Substitutions in a minibinder against a phosphate ABC transporter substrate-binding protein

The surface covered by this binder consisted of a helix bearing both basic and hydrophobic side chains, the loop after it, and a neighbouring aromatic patch. It belongs to a phosphate ABC transporter substrate-binding protein from Rhodocyclales, and the binder was a helical protein of 80 residues. All structures and binding outcomes here came from computation, not experiment.

Target sequence: MRSALVALFALWCGYVSNAVAQGGFVIVGHPDAGFAQLSLEEAQQLYLGRRNTLPDGSLATLIDLPAGPQRDQFYLLLTGKNPGQIRAWWSRQVFSGRALPPLEARDTDEVRRWIGTHPKAIGYLPEDETTAGLRILLRLR

Starting binder: GEEELRELIELYDRLIDIFREKIKEQLGEDYAEFSDFYYGGDEDDDKDDSLLSDEAFRYLDMVLETNTLIWEVEQEIAAQ

Backbone model:
């Protein structure tokens, strides 16, 4: 009887969604960028390769984090797509030659460094990372 | 330098060709359906990586890595 109660309690605890707060992200650009913000739609279009220009009309250099949980969460928050859907999406863009894939930085330090030295670069960082010296273009939660 | 950049661009082009060959091998003469899936836009968003073999995805990863290396070498040359 007590073993059955423990099993039922474990099922109920599992049913109470532990809304583990996945951290948000910020999309960041160079401090001298000719635009102050990206809309959610603009950011989606850029990171899905449907658009290759920044709001000031210049060609964008997009930066990705390495494969892993942070990148997966970013694309889920931005586009609603899981990692398999994102991989399939970019495989089609590369196959057709329609868009260049994002550049893969090694870590968040390299993201900051590349954006800080390249006026047309945009990337993303976990919300709790430092963005000193960069322009925040969009907050994703 | 410049020679490294040329070698990376040649590698990139070869990897793109291999990636496209792997897609054509998987889909055969139905690769136009793969292209239609791409042009079909957001209504095909629920499709995932089940369309491609693991081997095709390995070549995609190599293409992506080589593209990043090309960009890095270009920045090094521009800084000289």
């Amino acid at each position: 009887m007590r073993s059955a109660l423990v099993a039922l309690f474990a099922l109920w605890c599992g049913y109470v969604s532990n809304a583990v707060a996945q951290g948000g992200f910020v999309i960041v650009g160079h401090p001298d960028a000719g635009f102050a913000q990206l809309s959610l739609e603009e950011a989606q279009q850029l990171y899905l390769g449907r658009r290759n220009t920044l709001p000031d009309g210049s060609l964008a250099t997009l930066i990705d984090l390495p494969a892993g949980p942070q990148r997966d969460q970013f694309y889920l928050l931005l586009t609603g797509k899981n990692p398999g859907q994102i991989r399939a999406w970019w495989s089609r863009q590369v196959f057709s030659g329609r868009a260049l894939p994002p550049l893969e930085a090694r870590d968040t330090d390299e993201v900051r460094r590349w954006i800080g030295t390249h006026p047309k670069a945009i990337g993303y960082l976990p919300e709790d990372e430092t963005t000193a010296g960069l322009r925040i273009l969009l907050r994703l939660r | 330098g410049e020679e490294e950049l040329r070698e990376l661009i040649e590698l990139y082009d070869r990897l793109i060709d291999i990636f496209r060959e792997k897609i054509k091998e998987q889909l055969g003469e139905d690769y136009a359906e793969f292209s239609d899936f791409y042009y079909g836009g957001d209504e095909d968003d629920d499709k995932d990586d089940s369309l491609l073999s693991d081997e095709a995805f390995r070549y995609l990863d190599m293409v992506l890595e080589t593209n990043t290396l090309i960009w890095e070498v270009e920045q090094e040359i521009a800084a000289q």

Substitutions are always in the binder, and residues numbered above 80 always belong to the target. Each mutant was made from, and compared with, the baseline, meaning the best design up to that point.

1. Tyr38Gln/Trp71Phe changed two aromatics. Tyr38 in helix 2 had touched target Arg92, Gln93 and Ser96 and hydrogen-bonded to Arg98, while Trp71 in helix 4 had covered target Thr61, Leu103, Trp114 and His118. Predicted binding was essentially unchanged, and the start remained the baseline. Gln38 made no lasting contact, but Phe71 still reached Leu103, Trp114 and His118. Neither original ring appeared essential.

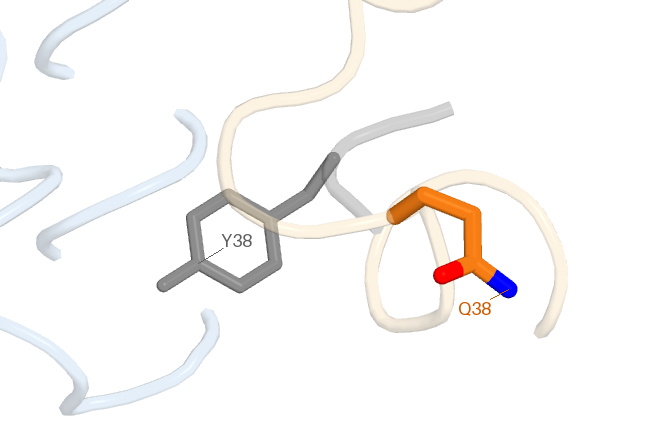
Tyr38Gln with the old binder overlaid on the new pose, old side chain gray and new orange; target residues, blue in close-ups, are too distant to appear here. Here and below, any dashes link polar atoms that lie close in one sampled model; a bond that most other predictions lack is treated as absent in the text.

2. Phe34Met replaced a helix 2 ring that lay against target Arg92 and Phe95. The mutant was level by the score and was not kept. Met34 retained only the Phe95 contact, suggesting that a flexible hydrophobic side chain could stand in for the ring.

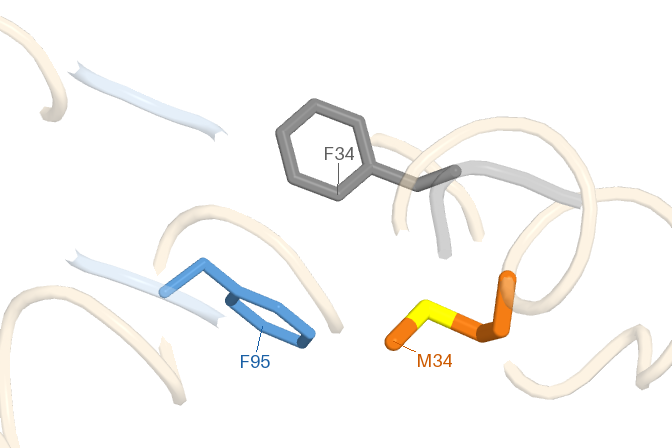
Phe34Met beside target Phe95, with the old binder overlaid on the new pose.

3. Arg20Ala/Phe57Trp altered helices 1 and 4. Arg20 had rested on target Phe95 and hydrogen-bonded to its backbone, and Phe57 had leaned on Arg87. The pair was predicted to weaken binding. Trp57 additionally reached Ala88 and Ser91, but Ala20 could not make the hydrogen bond, and binder Ile23 left Phe95. A looser hold there may have outweighed the broader ring.

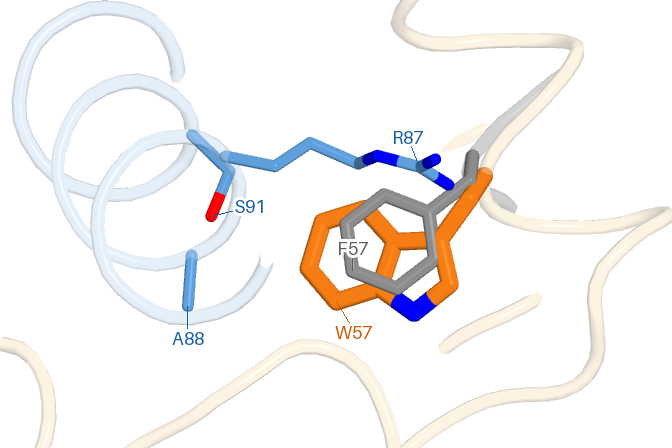
Phe57Trp with target Arg87, Ala88 and Ser91.

4. Tyr38Val/Asp48Leu exchanged the tyrosine bonded to target Arg98 and a helix 3 aspartate next to Gly84. This mutant was a better predicted binder and became the baseline. Val38 met Phe95, Leu48 lay against Ala88 and Arg92, and the binder backbone at Phe37 and Gly41 hydrogen-bonded to Arg92. Nonpolar cover on the target helix plausibly helped, though neither substitution was tested alone.

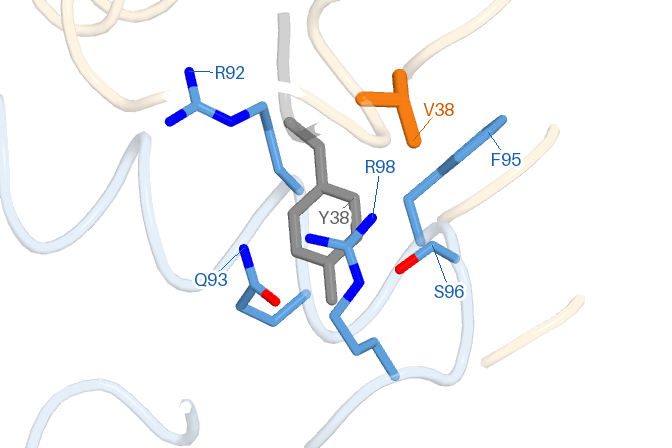
Tyr38Val with target Arg92, Gln93, Phe95, Ser96 and Arg98.

5. Phe57Gln/Val63Ala changed two helix 4 residues, the first against target Arg87 and the second just grazing Val94. It was predicted to impair binding severely. Gln57 still reached Arg87, while Ala63 had no stable partner. Glutamine probably made a poor replacement for an aromatic face beside arginine, and both changes may have thinned the binder's own hydrophobic packing.

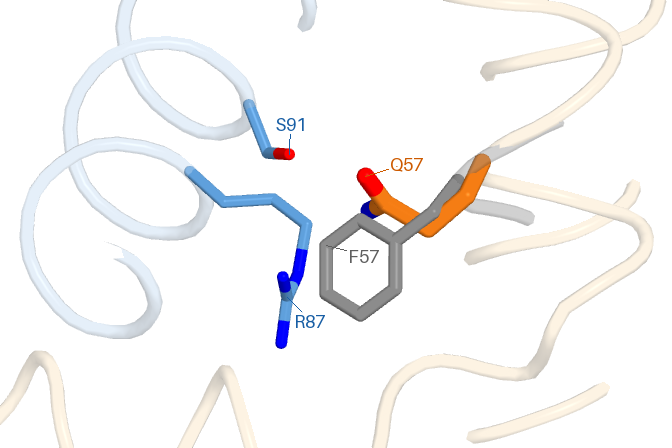
Phe57Gln with target Arg87 and Ser91.

6. Asp44Leu/Leu48Gln put leucine at a loop position that had skimmed target Arg92 and removed the one covering Ala88 and Arg92. The result was far inferior by the score. Leu44 found no consistent contact, and Gln48 only brushed Ala88. As in mutant 4, this suggested that position 48 suited a hydrophobic side chain, although Leu44 may have carried its own cost.

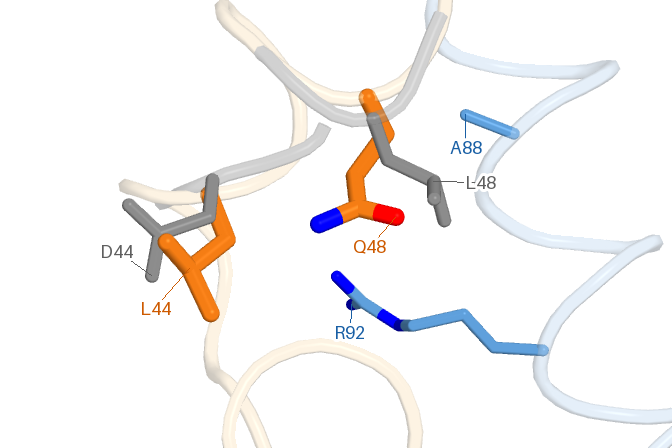
Leu48Gln and Asp44Leu with target Ala88 and Arg92.

7. Lys24Phe/Asp45Ile/Thr68Ile made three polar positions hydrophobic. Lys24 in helix 1 had touched target Phe95, Asp45 in helix 3 had formed salt bridges with Lys81 and Arg92, and Thr68 in helix 4 had hydrogen-bonded to the Glu104 backbone. The mutant was a poorer predicted binder. Phe24 lost contact, Ile45 lay among Gln85, Ala88, Trp89 and Arg92, and Ile68 met Leu103 and Glu104. The added packing apparently did not repay the lost polar bonds.

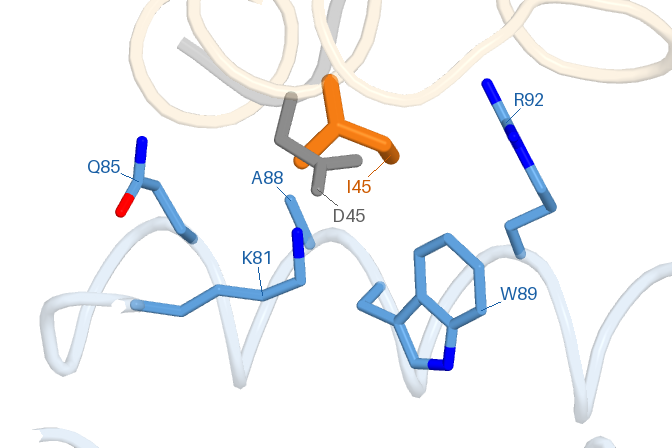
Asp45Ile with target Lys81, Gln85, Ala88, Trp89 and Arg92.

8. Val63Ile/Leu64Thr changed neighbours in helix 4, where Val63 had scarcely reached target Val94 and Leu64 had rested on Pro101. The pair was predicted to strengthen binding and was carried forward. The longer Ile63 made fuller contact with Val94, Thr64 stayed on Pro101, and binder Asn67 gained a hydrogen bond to the Pro101 backbone. Redistributing bulk may have seated the helix better against the loop.

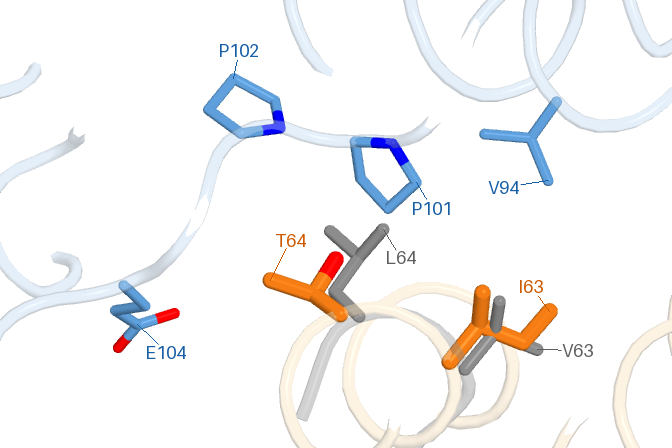
Leu64Thr and Val63Ile with target Val94, Pro101, Pro102 and Glu104.

9. Tyr12Arg replaced a helix 1 residue in glancing contact with target Leu100 and Pro101. It was superior by the score and joined the baseline. Arg12 lay against Leu100, presumably through its aliphatic stem, and binder Ile16 reached Val94 as Ile63 withdrew. The gain belonged to this single substitution, but the shifting contacts left its mechanism uncertain.

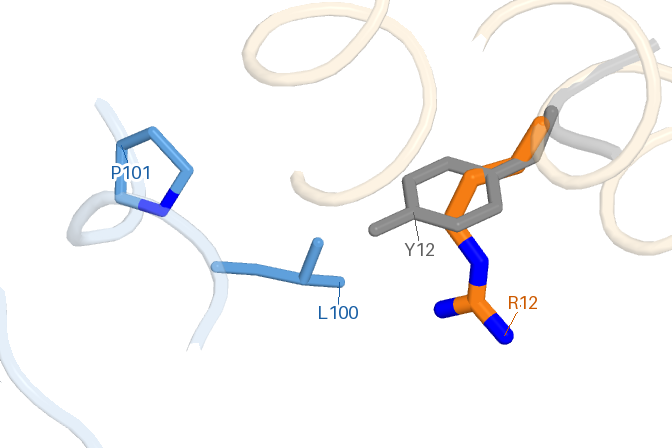
Tyr12Arg with target Leu100 and Pro101.

10. Asp42Ser/Leu60Phe/Thr68Asn altered a loop aspartate paired with target Lys81, a helix 4 leucine on Trp90 and Val94, and the threonine beside Leu103, Glu104 and Trp114. It was predicted to weaken binding greatly. Ser42 traded the salt bridge for a backbone hydrogen bond to Arg92, Phe60 extended to Ser91 and Pro101, and Asn68 kept the Glu104 bond but left Trp114. Crowding by Phe60 was one possible cause, but it was not isolated.

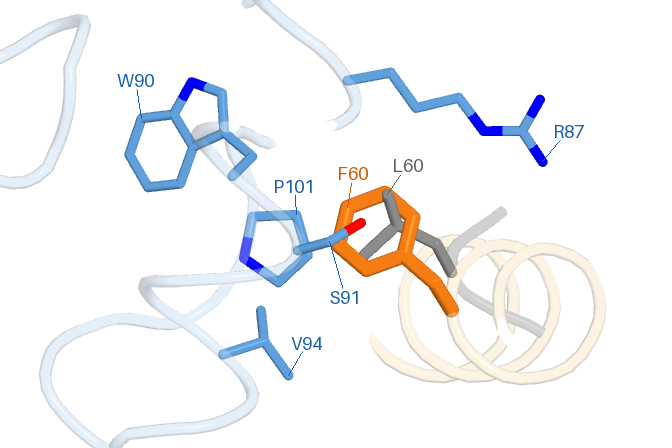
Leu60Phe with target Arg87, Trp90, Ser91, Val94 and Pro101.

11. Arg20Tyr/Leu60Ser replaced the arginine bonded to the target Phe95 backbone and the leucine on Trp90 and Val94. This combination was inferior by the score. Tyr20 still touched Phe95 but bonded to the Val94 backbone instead, while Ser60 merely grazed Ser91. Serine was probably too small and polar to cover the leucine's patch, though Tyr20 could also have contributed.

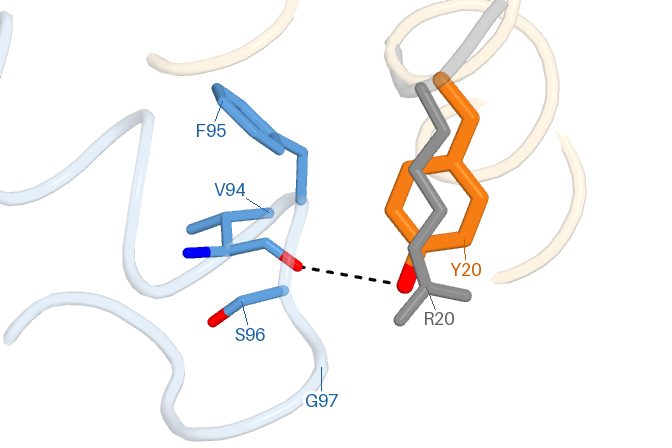
Arg20Tyr with target Val94, Phe95, Ser96 and Gly97.

12. Ser35Leu/Phe37Ile/Asp42Asn changed helix 2 and the following loop. Ser35 had lacked a regular partner, Phe37 had lain on target Arg92, and Asp42 had paired with Lys81. The set was predicted to improve binding and became the baseline. Leu35 reached Phe95, as did binder Phe19 and Phe34 once more. Ile37 hardly met Arg92, to which the Asn42 backbone now hydrogen-bonded. Since Ser42 had made the same bond in mutant 10, fuller enclosure of Phe95 seemed the likelier explanation, without being proven.

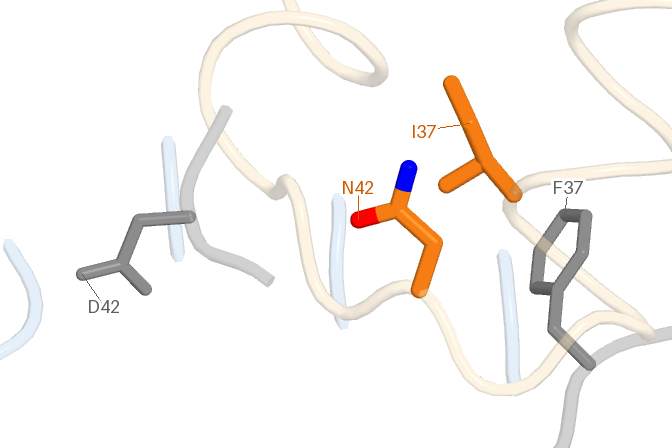
Phe37Ile and Asp42Asn with the old binder overlaid on the new pose, and no target residue near enough to draw.

13. Phe19Thr/Ile37Glu replaced a helix 1 ring spanning target Ser91, Val94 and Phe95, and the isoleucine at the edge of Arg92. The mutant was a far poorer predicted binder. Thr19 retained only Phe95, Glu37 stayed marginal, and binder Tyr31, Leu35 and Tyr39 all lost Phe95. The ring may have organised that hydrophobic cluster, although a charge at position 37 could also have disturbed it.

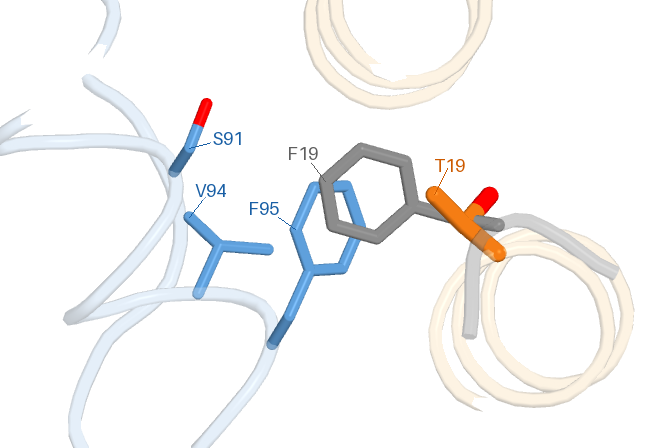
Phe19Thr with target Ser91, Val94 and Phe95.

14. Phe34Asp/Asp49Val changed a ring touching target Phe95 and a helix 3 aspartate that lay on Gly84 and paired with Arg87. Together they were predicted to impair binding. Asp34 made no lasting contact, and Val49 kept Gly84 without the salt bridge. Either could have been costly, since aspartate, unlike the methionine tolerated at position 34, offers little to a hydrophobic cluster.

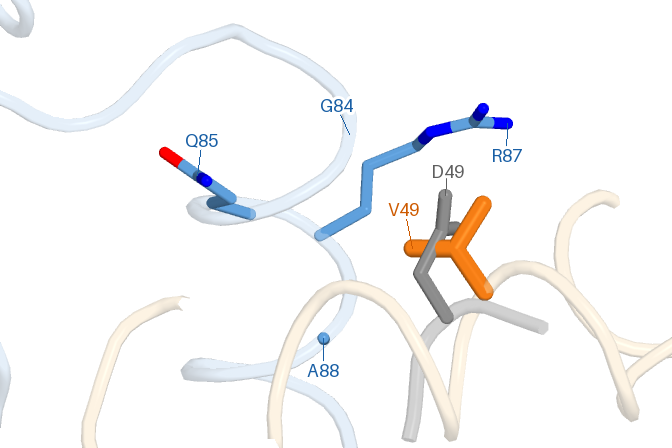
Asp49Val with target Gly84, Gln85, Arg87 and Ala88.

15. Trp71Lys replaced the indole covering target Thr61, Leu103, Trp114 and His118. Predicted binding hardly moved, and the baseline stood. Lys71 reached all of these except His118. Together with the earlier phenylalanine, this suggested that either a ring or a long aliphatic stem was enough here.

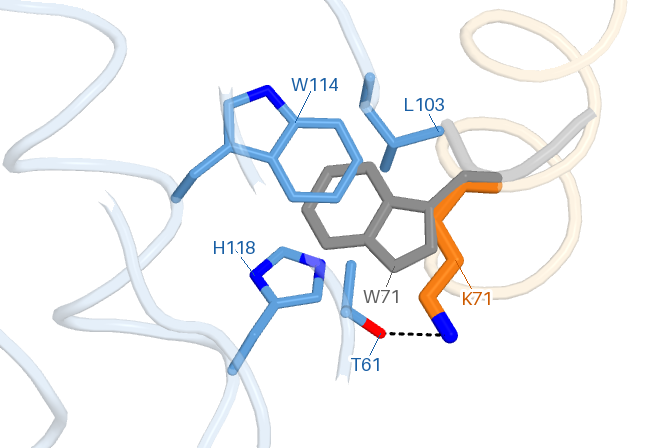
Trp71Lys with target Thr61, Leu103, Trp114 and His118.

16. Gln75Phe changed a residue late in helix 4 that touched and hydrogen-bonded to target His118. The mutant was comparable by the score and was not retained. Phe75 rested on His118 without the bond, so either that bond mattered little or ring contact compensated for it.

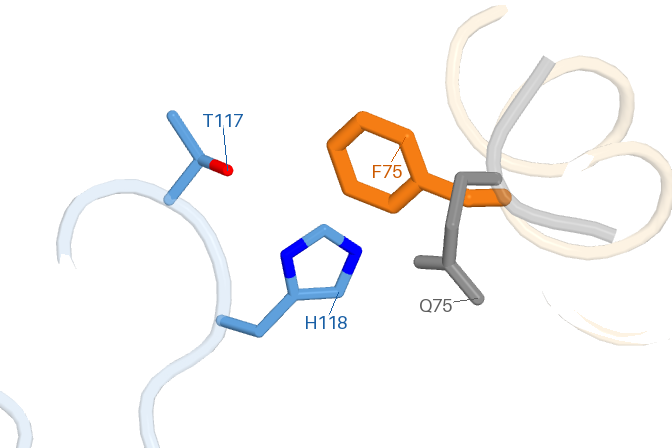
Gln75Phe with target Thr117 and His118.

The best design was mutant 12, which carried Tyr12Arg/Ser35Leu/Phe37Ile/Tyr38Val/Asp42Asn/Asp48Leu/Val63Ile/Leu64Thr. It was a far better predicted binder than the start, and its interface was modelled with confidence.

Final binder: GEEELRELIELRDRLIDIFREKIKEQLGEDYAEFLDIVYGGNEDDDKLDSLLSDEAFRYLDMITETNTLIWEVEQEIAAQ

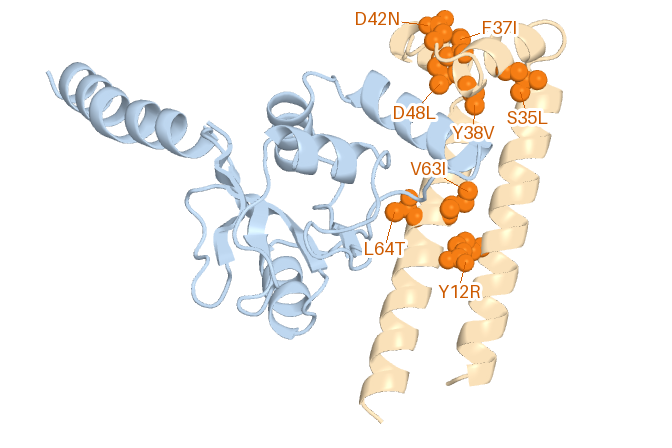
The final complex, with the target pale blue, the binder pale orange and side chains differing from the start as orange spheres.

The predictions favored a hydrophobic cluster around target Phe95, built from binder Phe19, Ile23, Tyr31, Phe34, Leu35 and Tyr39, with Arg20 bonding to the target backbone. Along the target helix they favored leucine at binder positions 48 and 60 and phenylalanine at 57, flanked by Asp45 and Asp49 pairing with target Lys81 and Arg87. Against the following loop, they favored binder Arg12 on Leu100 and Thr68 bonding to the Glu104 backbone. Binder positions 71 and 75 tolerated the alternatives tried.

Most substitutions were tested in groups, so individual assignments remain inferences. With that limit, the predictions argued against polar residues at binder positions 19, 48 and 57, acids at 34 and 37, a much larger or smaller side chain at 60, and trading the helix 3 salt bridges for hydrophobic contact.